Engineer: The target is a DUF3240 domain-containing protein, possibly just one domain of it, and the site spans loops, strands and helices. The binder is a nanobody.

Target sequence: MIIITKIKFNVTLGLENSNWDLFCIEKELELDFIPDIEDIIEDNGLHFKIESRKFNILERYVTIYLKDYTLINDTVKKDVLKRMEDSGWYYRDPAAYKLLEL

Starting nanobody: QVQLVEYGGGSVQAGGYLRLSCVASGSISRILWIGWYRQAPGKERELVASISGNDRTYYADSVKGRFTISRDNAKNTVYLQMNSLKPEDTAVYYCAALAKEGPYPGYWGQGTQVTVSS

Modelled complex:
């Protein structure tokens, strides 16, 4: 029996030195393994390091929090966001402020 | 410590408009989300509009097309433009902000009264 796990990646992005305009971007997929803390996730030429994992036992999914990703300027921001959007990442719904990491 | 202060509340006739401001001061760090809630007497507080980083916005169905949230990052200020106001928009409007490592359930302003008379 192959066990398929629902995984939601979450990363906080922001321009370097910006304290007012941070945002979360997320991606959901299914894997037959669960990446571990300090593993590197490569996606569309971008590299993210896993910081922590939260297991939702009742709904049977795992949220993987990636280390913050700093965007050094607006040009890099546009390139990174396009790559992420092209690869199925989506912005967290601003109505979904009920995050346990609060 | 972040402090939020609302401005721009008042009384207006139905069909009118108001613009609320939420000015943030203090040690502003890692703000992910700013929103406007409202609470009418005898009702539960409801999320009206919010804005997160990269100017992503949300509006409650009852205000879509009439209200617009925006921000001026240089002034640490968030605005709520309220057009085509209705008596059912009457409420105390609260500004709230969520920091990544801030207090639960966020930073809150004192509220500003909005009254729409028919």
């Amino acid at each position: 029996m192959i066990i398929i796990t629902k995984i939601k990646f979450n990363v906080t992005l922001g321009l370097e030195n910006s304290n007012w305009d941070l945002f979360c971007i997320e991606k959901e997929l299914e894997l037959d393994f669960i990446p571990d803390i300090e593993d590197i996730i490569e996606d569309n030429g971008l590299h993210f390091k896993i910081e922590s994992r939260k297991f939702n036992i009742l709904e049977r999914y795992v949220t993987i929090y990636l280390k913050d990703y700093t965007l050094i300027n607006d040009t890099v921001k546009k390139d990174v966001l396009k790559r992420m959007e092209d690869s199925g990442w989506y912005y967290r719904d601003p109505a979904a402020y009920k995050l346990l990491e609060l | 410590q972040v402090q939020l202060v609302e401005y721009g509340g008042g009384s207006v006739q139905a069909g009118g408009y108001l613009r609320l401001s939420c000015v943030a001061s203090g040690s502003i760090s890692r703000i992910l989300w700013i929103g406007w809630y409202r609470q009418a007497p005898g009702k539960e507080r409801e999320l009206v509009a919010s804005i997160s980083g990269n100017d992503r916005t949300y509006y409650a169905d009852s205000v879509k097309g009439r209200f617009t949230i925006s921000r001026d990052n240089a002034k640490n200020t968030v605005y709520l433009q309220m057009n085509s106001l209705k008596p059912e928009d009457t409420a105390v409007y609260y500004c709230a902000a969520l920091a990544k490592e801030g207090p639960y359930p966020g930073y809150w302003g004192q509220g500003t009264q909005v009254t729409v008379s028919s």

Analyst: Structures and effects on binding all come from a computer model, and none is measured. Numbering is sequential along each chain, with no antibody scheme. The nanobody's loop CDR1 starts against target N19, W20 and L22, CDR2 reaches target F23, Y91 and P94, and CDR3 meets target T12 and D68. Each design makes swaps in the current lead, the best nanobody so far.

Engineer: Take A97->V with Y104->I, at CDR3 positions with no steady target contact. If built, would this design beat the starting one at binding?

Analyst: Most likely, by the prediction, and it becomes the current lead. V97 still has no steady contact, while I104 grazes target E101 and L102. Such light contacts don't explain the gain.

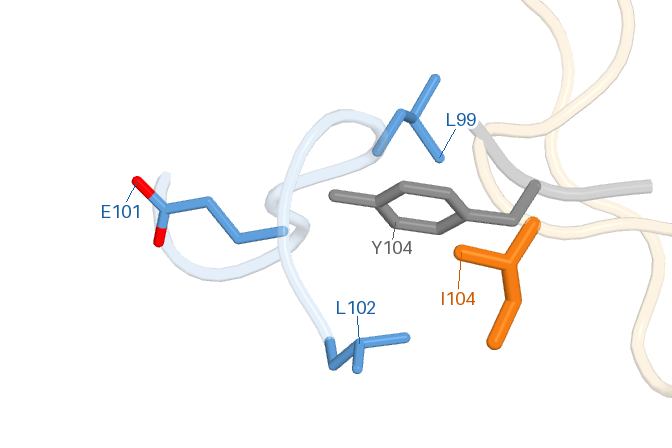
Y104->I near target L99, E101 and L102, with the old side chain gray, the new one orange and target residues blue. The close-ups each come from a single predicted structure, whose polar contacts are dashed; the text counts only contacts that most of the models share.

Engineer: In CDR2, S52->E comes with G53->F. S52 brushes target P94 and Y97, and G53 shares a backbone hydrogen bond with target L22. Is this a stronger binder or a weaker one?

Analyst: Far weaker, as modelled, so both are dropped. No reliable pose emerges. Two larger side chains may not fit where the backbones come so close.

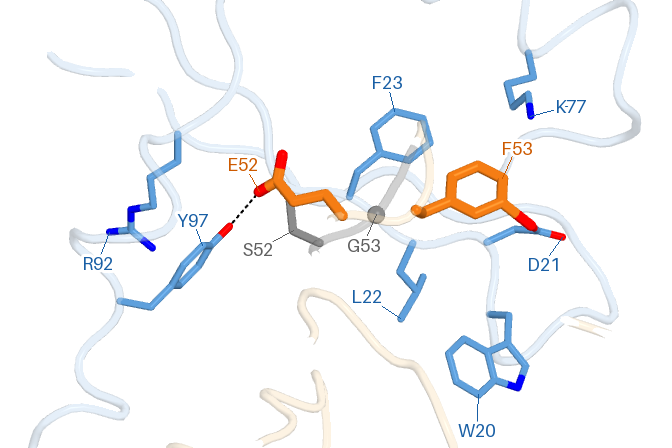
G53->F and S52->E near target D21, L22, F23 and Y97.

Engineer: K100 in CDR3 rests against target T12, hydrogen-bonds to it and forms a salt bridge with target D68. Is K100->R worse at binding?

Analyst: No, they're predicted to be comparable, and lysine stays. Arginine makes the same contacts, presumably because it too is long and positive.

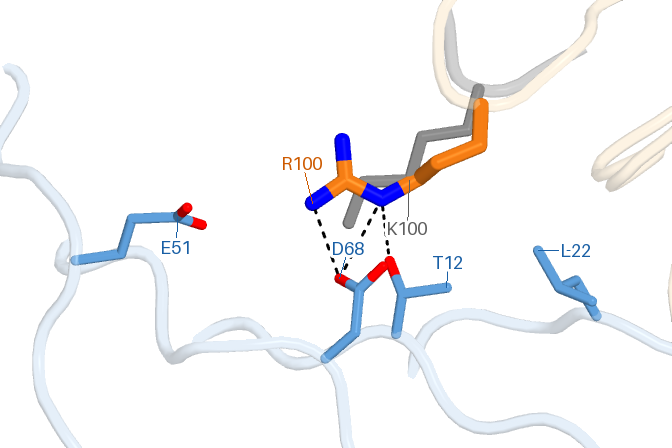
K100->R near target T12, E51 and D68.

Engineer: I31 in CDR1 lies against target W20 and bonds to the backbone of target N19 and L22, while T57 in CDR2 grazes target P94. Could you check whether I31->S with T57->L makes a stronger partner?

Analyst: No, a far weaker one is predicted, and neither is kept. The pose is too uncertain to read. Serine may give up useful hydrophobic packing, but the leucine could also be responsible.

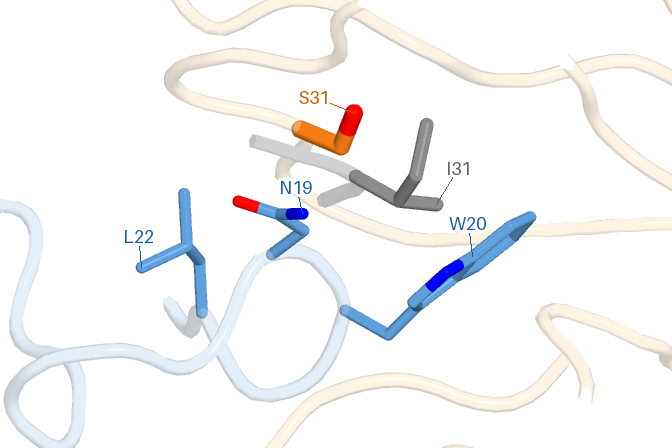
I31->S near target N19, W20 and L22.

Engineer: Back to K100, the partner of target T12 and D68. What consequence does K100->Y have?

Analyst: Predicted binding weakens, so lysine stays. Tyrosine finds no steady contact. Binder R30 gains a hydrogen bond to target T12, and binder E101 a salt bridge to target R92, but these apparently can't replace the lysine's charge pairing.

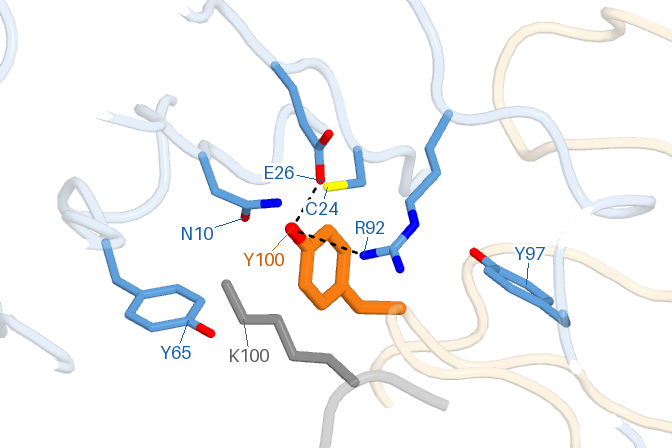
K100->Y near target C24, R92 and Y97, with the old binder laid onto the new pose.

Engineer: N54 in CDR2 touches target F23 and hydrogen-bonds to target K77, Y91 and, through its backbone, D21. P105 in CDR3 has no steady contact. Does N54->A with P105->E damage binding?

Analyst: It does in the model, and both are dropped. A54 touches target F23 and Y91 without those hydrogen bonds, and E105 grazes target L99. The missing bonds are a plausible cause, though neither swap is isolated.

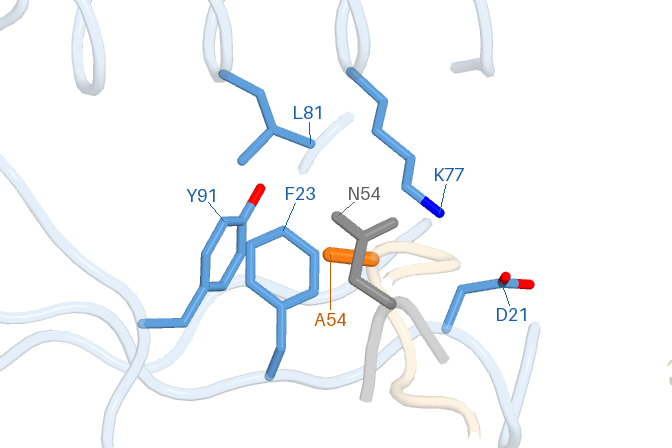
N54->A near target D21, F23, K77 and Y91.

Engineer: P105->K replaces that same noncontacting proline. Would this design beat the current lead?

Analyst: Most likely yes, the prediction says, and it is carried forward. Lysine has no steady target contact either, so the contacts offer no explanation.

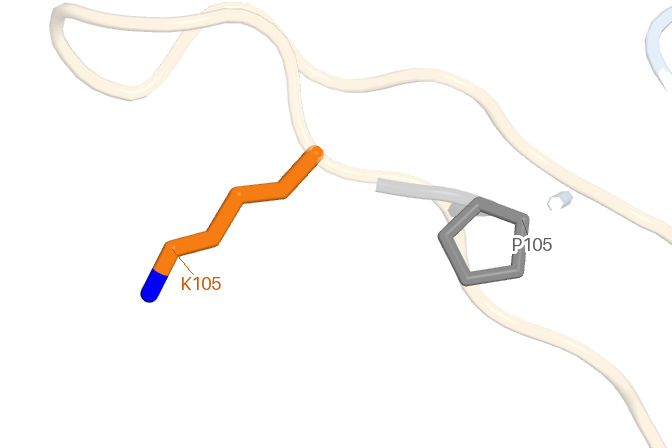
P105->K, with the old binder laid onto the new pose and no target residue close enough to draw.

Engineer: In CDR1, L32 touches target L22, F23 and C24. W33 touches target P94, Y97 and L102 and hydrogen-bonds to that proline's backbone. Is L32->T with W33->I stronger or weaker?

Analyst: Weaker, as computed, so the current lead stands. T32 keeps only target L22, while I33 keeps target P94 and Y97 without the hydrogen bond. Thinner hydrophobic packing may be the cost.

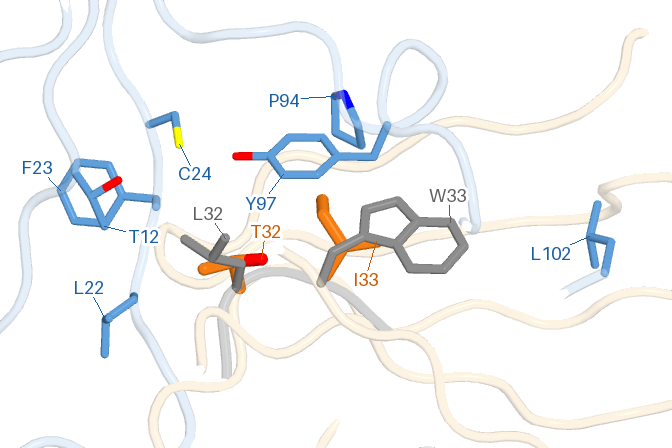
L32->T and W33->I near target L22, F23, P94 and Y97.

Engineer: Now W33->I comes with L98->G. W33 has those same contacts, and L98 in CDR3 rests on target Y97 and L102. Is this worse at binding?

Analyst: No, it's predicted to be better, and both are kept. I33 touches target P94 and Y97, and G98 grazes target L99. Binder Y37 and L47 gain packing with target L99 and A95 respectively, and binder S50 bonds to the backbone of target P94. Removing bulk may let this helical stretch settle closer. Since W33->I appears in both a loss and a gain, its companion swap seems to matter.

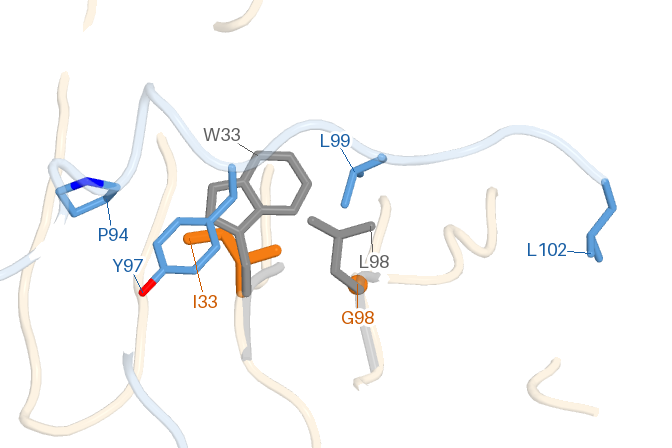
W33->I and L98->G near target P94, Y97, L99 and L102.

Engineer: N54 still hydrogen-bonds to target D21, K77 and Y91, and Y58 in CDR2 covers target P94 and A95. Does N54->W with Y58->K give the target a stronger partner?

Analyst: No, a much weaker one in the model, and neither stays. W54 touches target D21, F23, L71, K77 and L81 but loses the hydrogen bonds. K58 trades its packing for a salt bridge to target D93. The new contacts probably can't repay the loss of well-placed bonds and an aromatic ring.

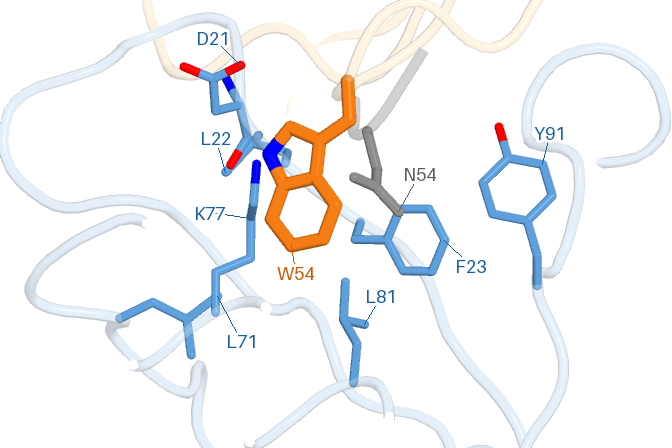
N54->W near target F23, L71, K77 and L81.

Engineer: K105 now brushes target L100 and L102. What does K105->H do to binding?

Analyst: Essentially nothing, by the prediction, so lysine remains. Histidine just grazes target L99 and E101, which suggests a peripheral role for either side chain.

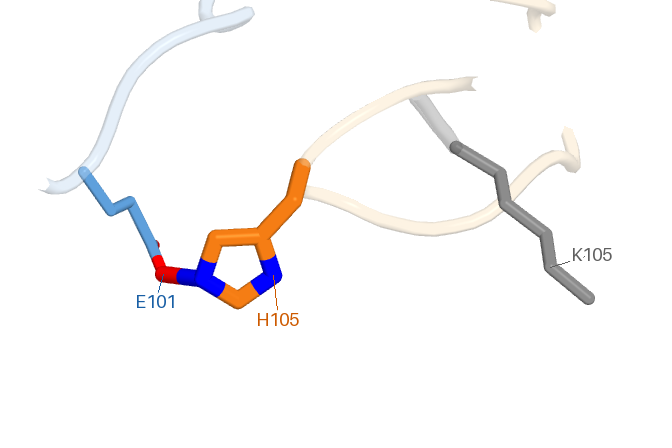
K105->H near target E101, with the old binder laid onto the new pose.

Engineer: S50 in CDR2 hydrogen-bonds to the backbone of target P94, and G106 in CDR3 shares a backbone bond with target L100. Assess whether S50->A with G106->A damages binding.

Analyst: It doesn't; predicted binding improves, and this becomes the current lead. Both bonds go, but A50 sits against target P94, A106 against target L99 and L102, and binder I104 now presses on target L102. Methyl groups seem to suit this nonpolar surface, though neither swap can take sole credit.

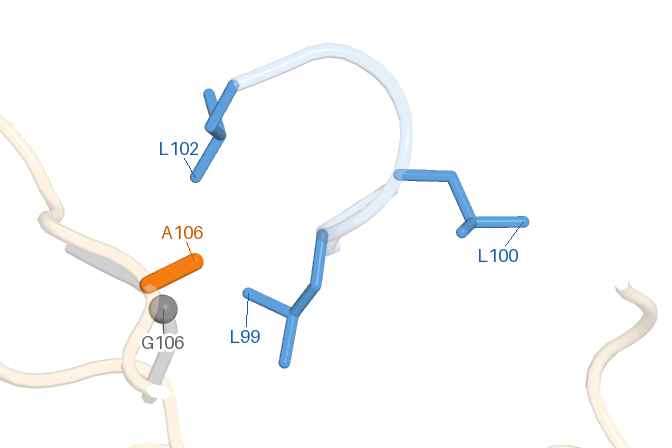
G106->A near target L99, L100 and L102.

Engineer: I31 touches target N19 and W20, with a backbone bond to the former. If built, would I31->V beat the current lead?

Analyst: Probably not; they're predicted to be even, and isoleucine stays. Valine still touches target W20 and makes backbone bonds to target N19 and L22. Either branched hydrophobic side chain appears to serve.

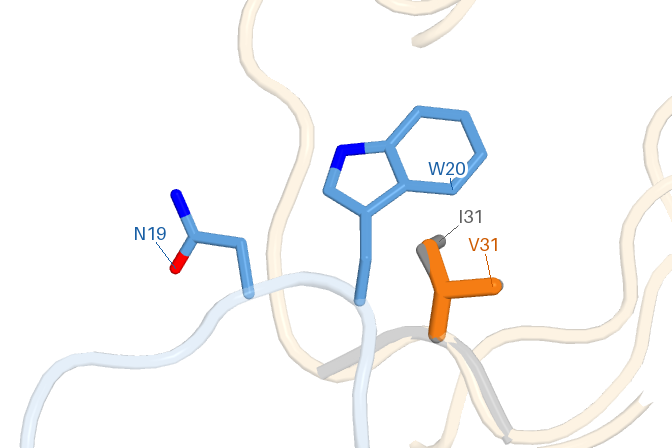
I31->V near target N19 and W20.

Engineer: I31->F changes that same residue, along with S52->A, where serine skims target L22, F23 and P94. Stronger or weaker?

Analyst: A weaker binder is predicted, so both are dropped. F31 keeps target W20 and the bond to target N19, and A52 skims target L22 and P94. Binder A24 and I28 lose contact with target W20, so the added ring may disturb the packing around it.

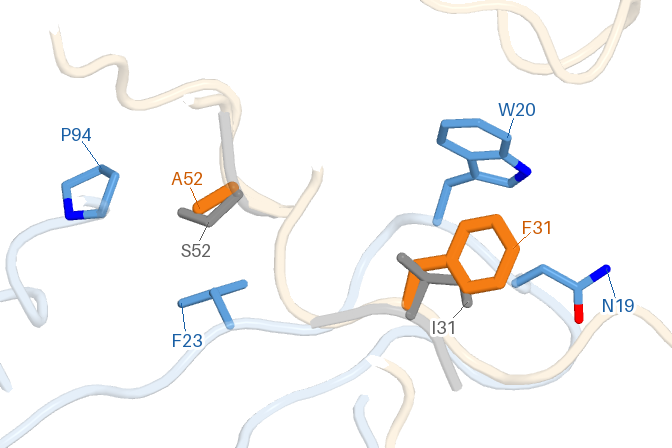
I31->F and S52->A near target N19, W20, F23 and P94.

Engineer: Y58 covers target P94 and A95, and K100 engages target T12 and D68. Is Y58->I with K100->R worse at binding?

Analyst: Yes, far worse as modelled, and neither is kept. I58 touches the same residues, and R100 adds a salt bridge to target E51, but binder L47 loses target A95. Since K100->R alone is neutral in an earlier design, suspicion falls on removing the tyrosine.

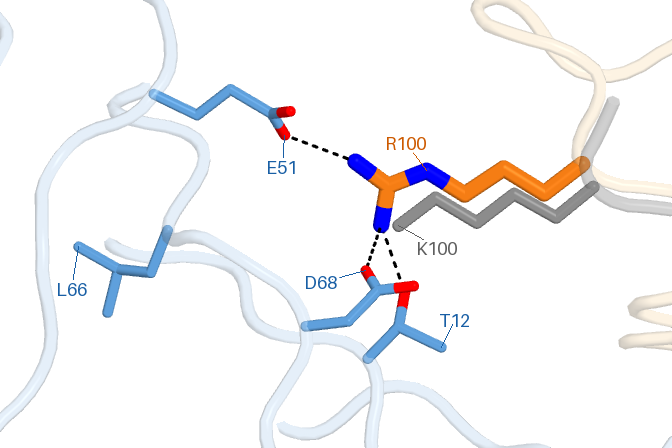
K100->R near target T12, E51, L66 and D68.

Engineer: In CDR1, I33 touches target P94, Y97 and L99, and I34 touches target W20. Could you check whether I33->A with I34->V makes a stronger partner?

Analyst: No, an equivalent one is predicted, so the current lead stands. A33 keeps target Y97, and V34 keeps target W20. Binder S52 now rests on target P94, perhaps compensating.

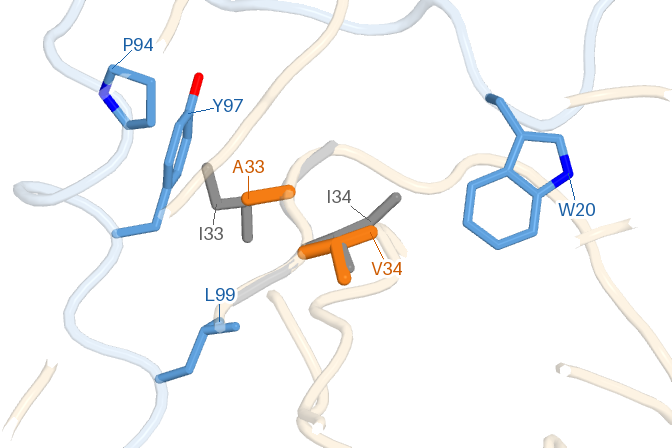
I33->A and I34->V near target W20, P94, Y97 and L99.

Engineer: L32 lies against target L22, F23 and Y97, and Y58 against target P94 and A95. What follows from L32->A with Y58->D?

Analyst: Computed binding becomes much weaker, and both are dropped. A32 only skims target L22 and Y97, D58 puts a charge against the tyrosine's nonpolar partners, and binder N54 loses its bonds to target K77 and Y91. Either swap could be costly.

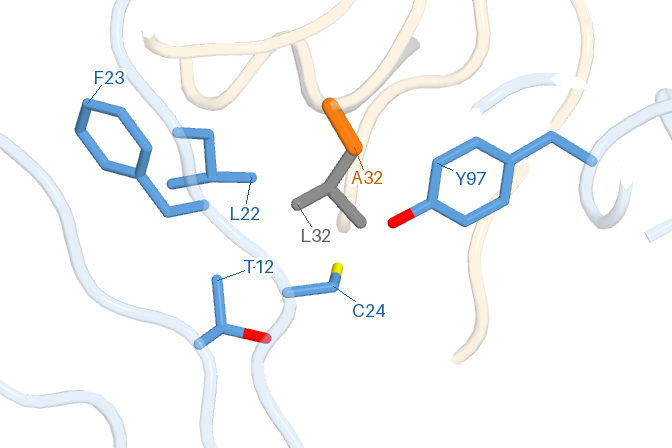
L32->A near target L22, F23 and Y97.

Engineer: R56 in CDR2 leans on target Y91, and I104 on target Y97 and L102. Assess whether R56->F with I104->W damages binding.

Analyst: It does; predicted binding suffers, so neither stays. F56 touches target F23, Y91 and P94. W104 touches target Y97 and K98, bonding to the latter's backbone. But binder I31 loses its packing with target N19 and W20, and binder N54 its bond to target Y91. The added bulk may shift the nanobody off those contacts.

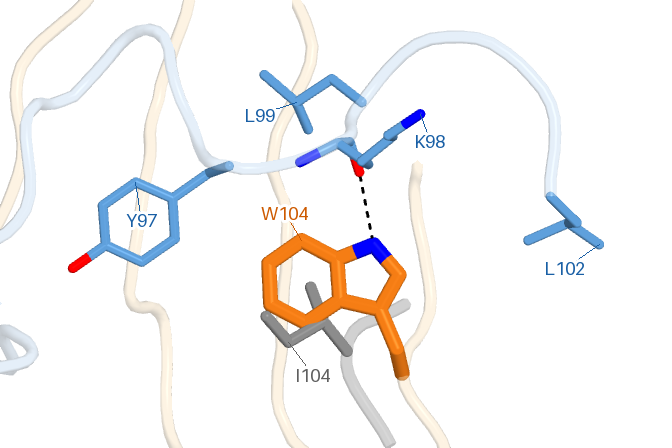
I104->W near target Y97, K98 and L102.

Engineer: T57 only grazes target P94. Would T57->V beat the current lead?

Analyst: Probably not; the model has them even, and threonine stays. Valine grazes the same proline, so the hydroxyl seems to matter little.

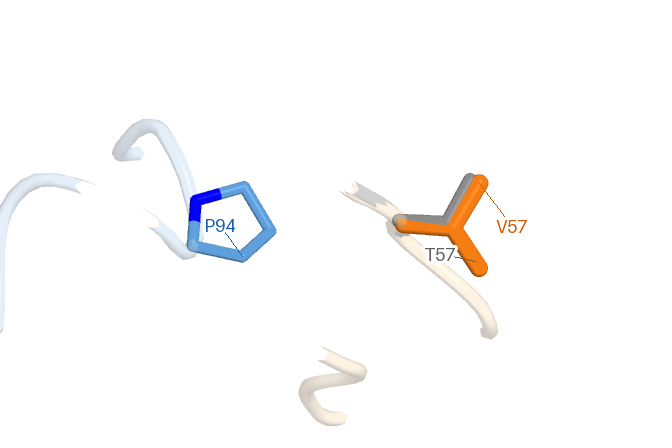
T57->V near target P94.

Engineer: Which design is best overall?

Analyst: The one carrying W33->I, S50->A, A97->V, L98->G, Y104->I, P105->K and G106->A. It is predicted to bind far better than the start, with a confidently modelled interface.

Final nanobody: QVQLVEYGGGSVQAGGYLRLSCVASGSISRILIIGWYRQAPGKERELVAAISGNDRTYYADSVKGRFTISRDNAKNTVYLQMNSLKPEDTAVYYCAVGAKEGPIKAYWGQGTQVTVSS

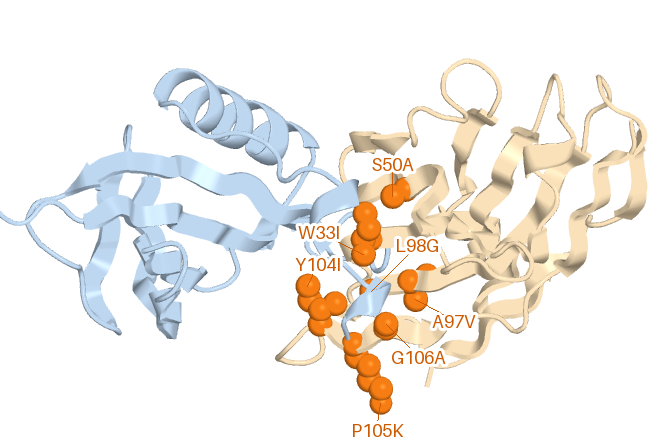
The final complex, with the target pale blue, the binder pale orange and side chains that differ from the start as orange spheres.

Engineer: What does this target want from a binder?

Analyst: The predictions favor snug packing around target W20, supplied by binder A24, I28 and isoleucine or valine at 31 and 34. Next to that, they favor binder L32 against target L22 and F23, with binder G53 pairing backbones. The favored polar anchors are binder N54 for target K77 and Y91, and lysine or arginine at binder 100 for target D68. Binder R71 also pairs with target D21, though no swap tests it.

Along the target's largely nonpolar stretch from P94 to L102, they favor keeping binder Y58 and using modest side chains elsewhere on the binder: alanine at 50 and 106, isoleucine or alanine at 33, glycine at 98 and isoleucine at 104. Lysine or histidine at binder 105 is favored over proline, for no clear reason.

They disfavor large side chains at binder 52 and 53, serine or phenylalanine at 31, shrinking L32, replacing N54 or Y58, losing the charge at 100, and adding aromatic bulk at 56 and 104 together. Most of this rests on paired swaps, so the preferences at individual positions remain inferences.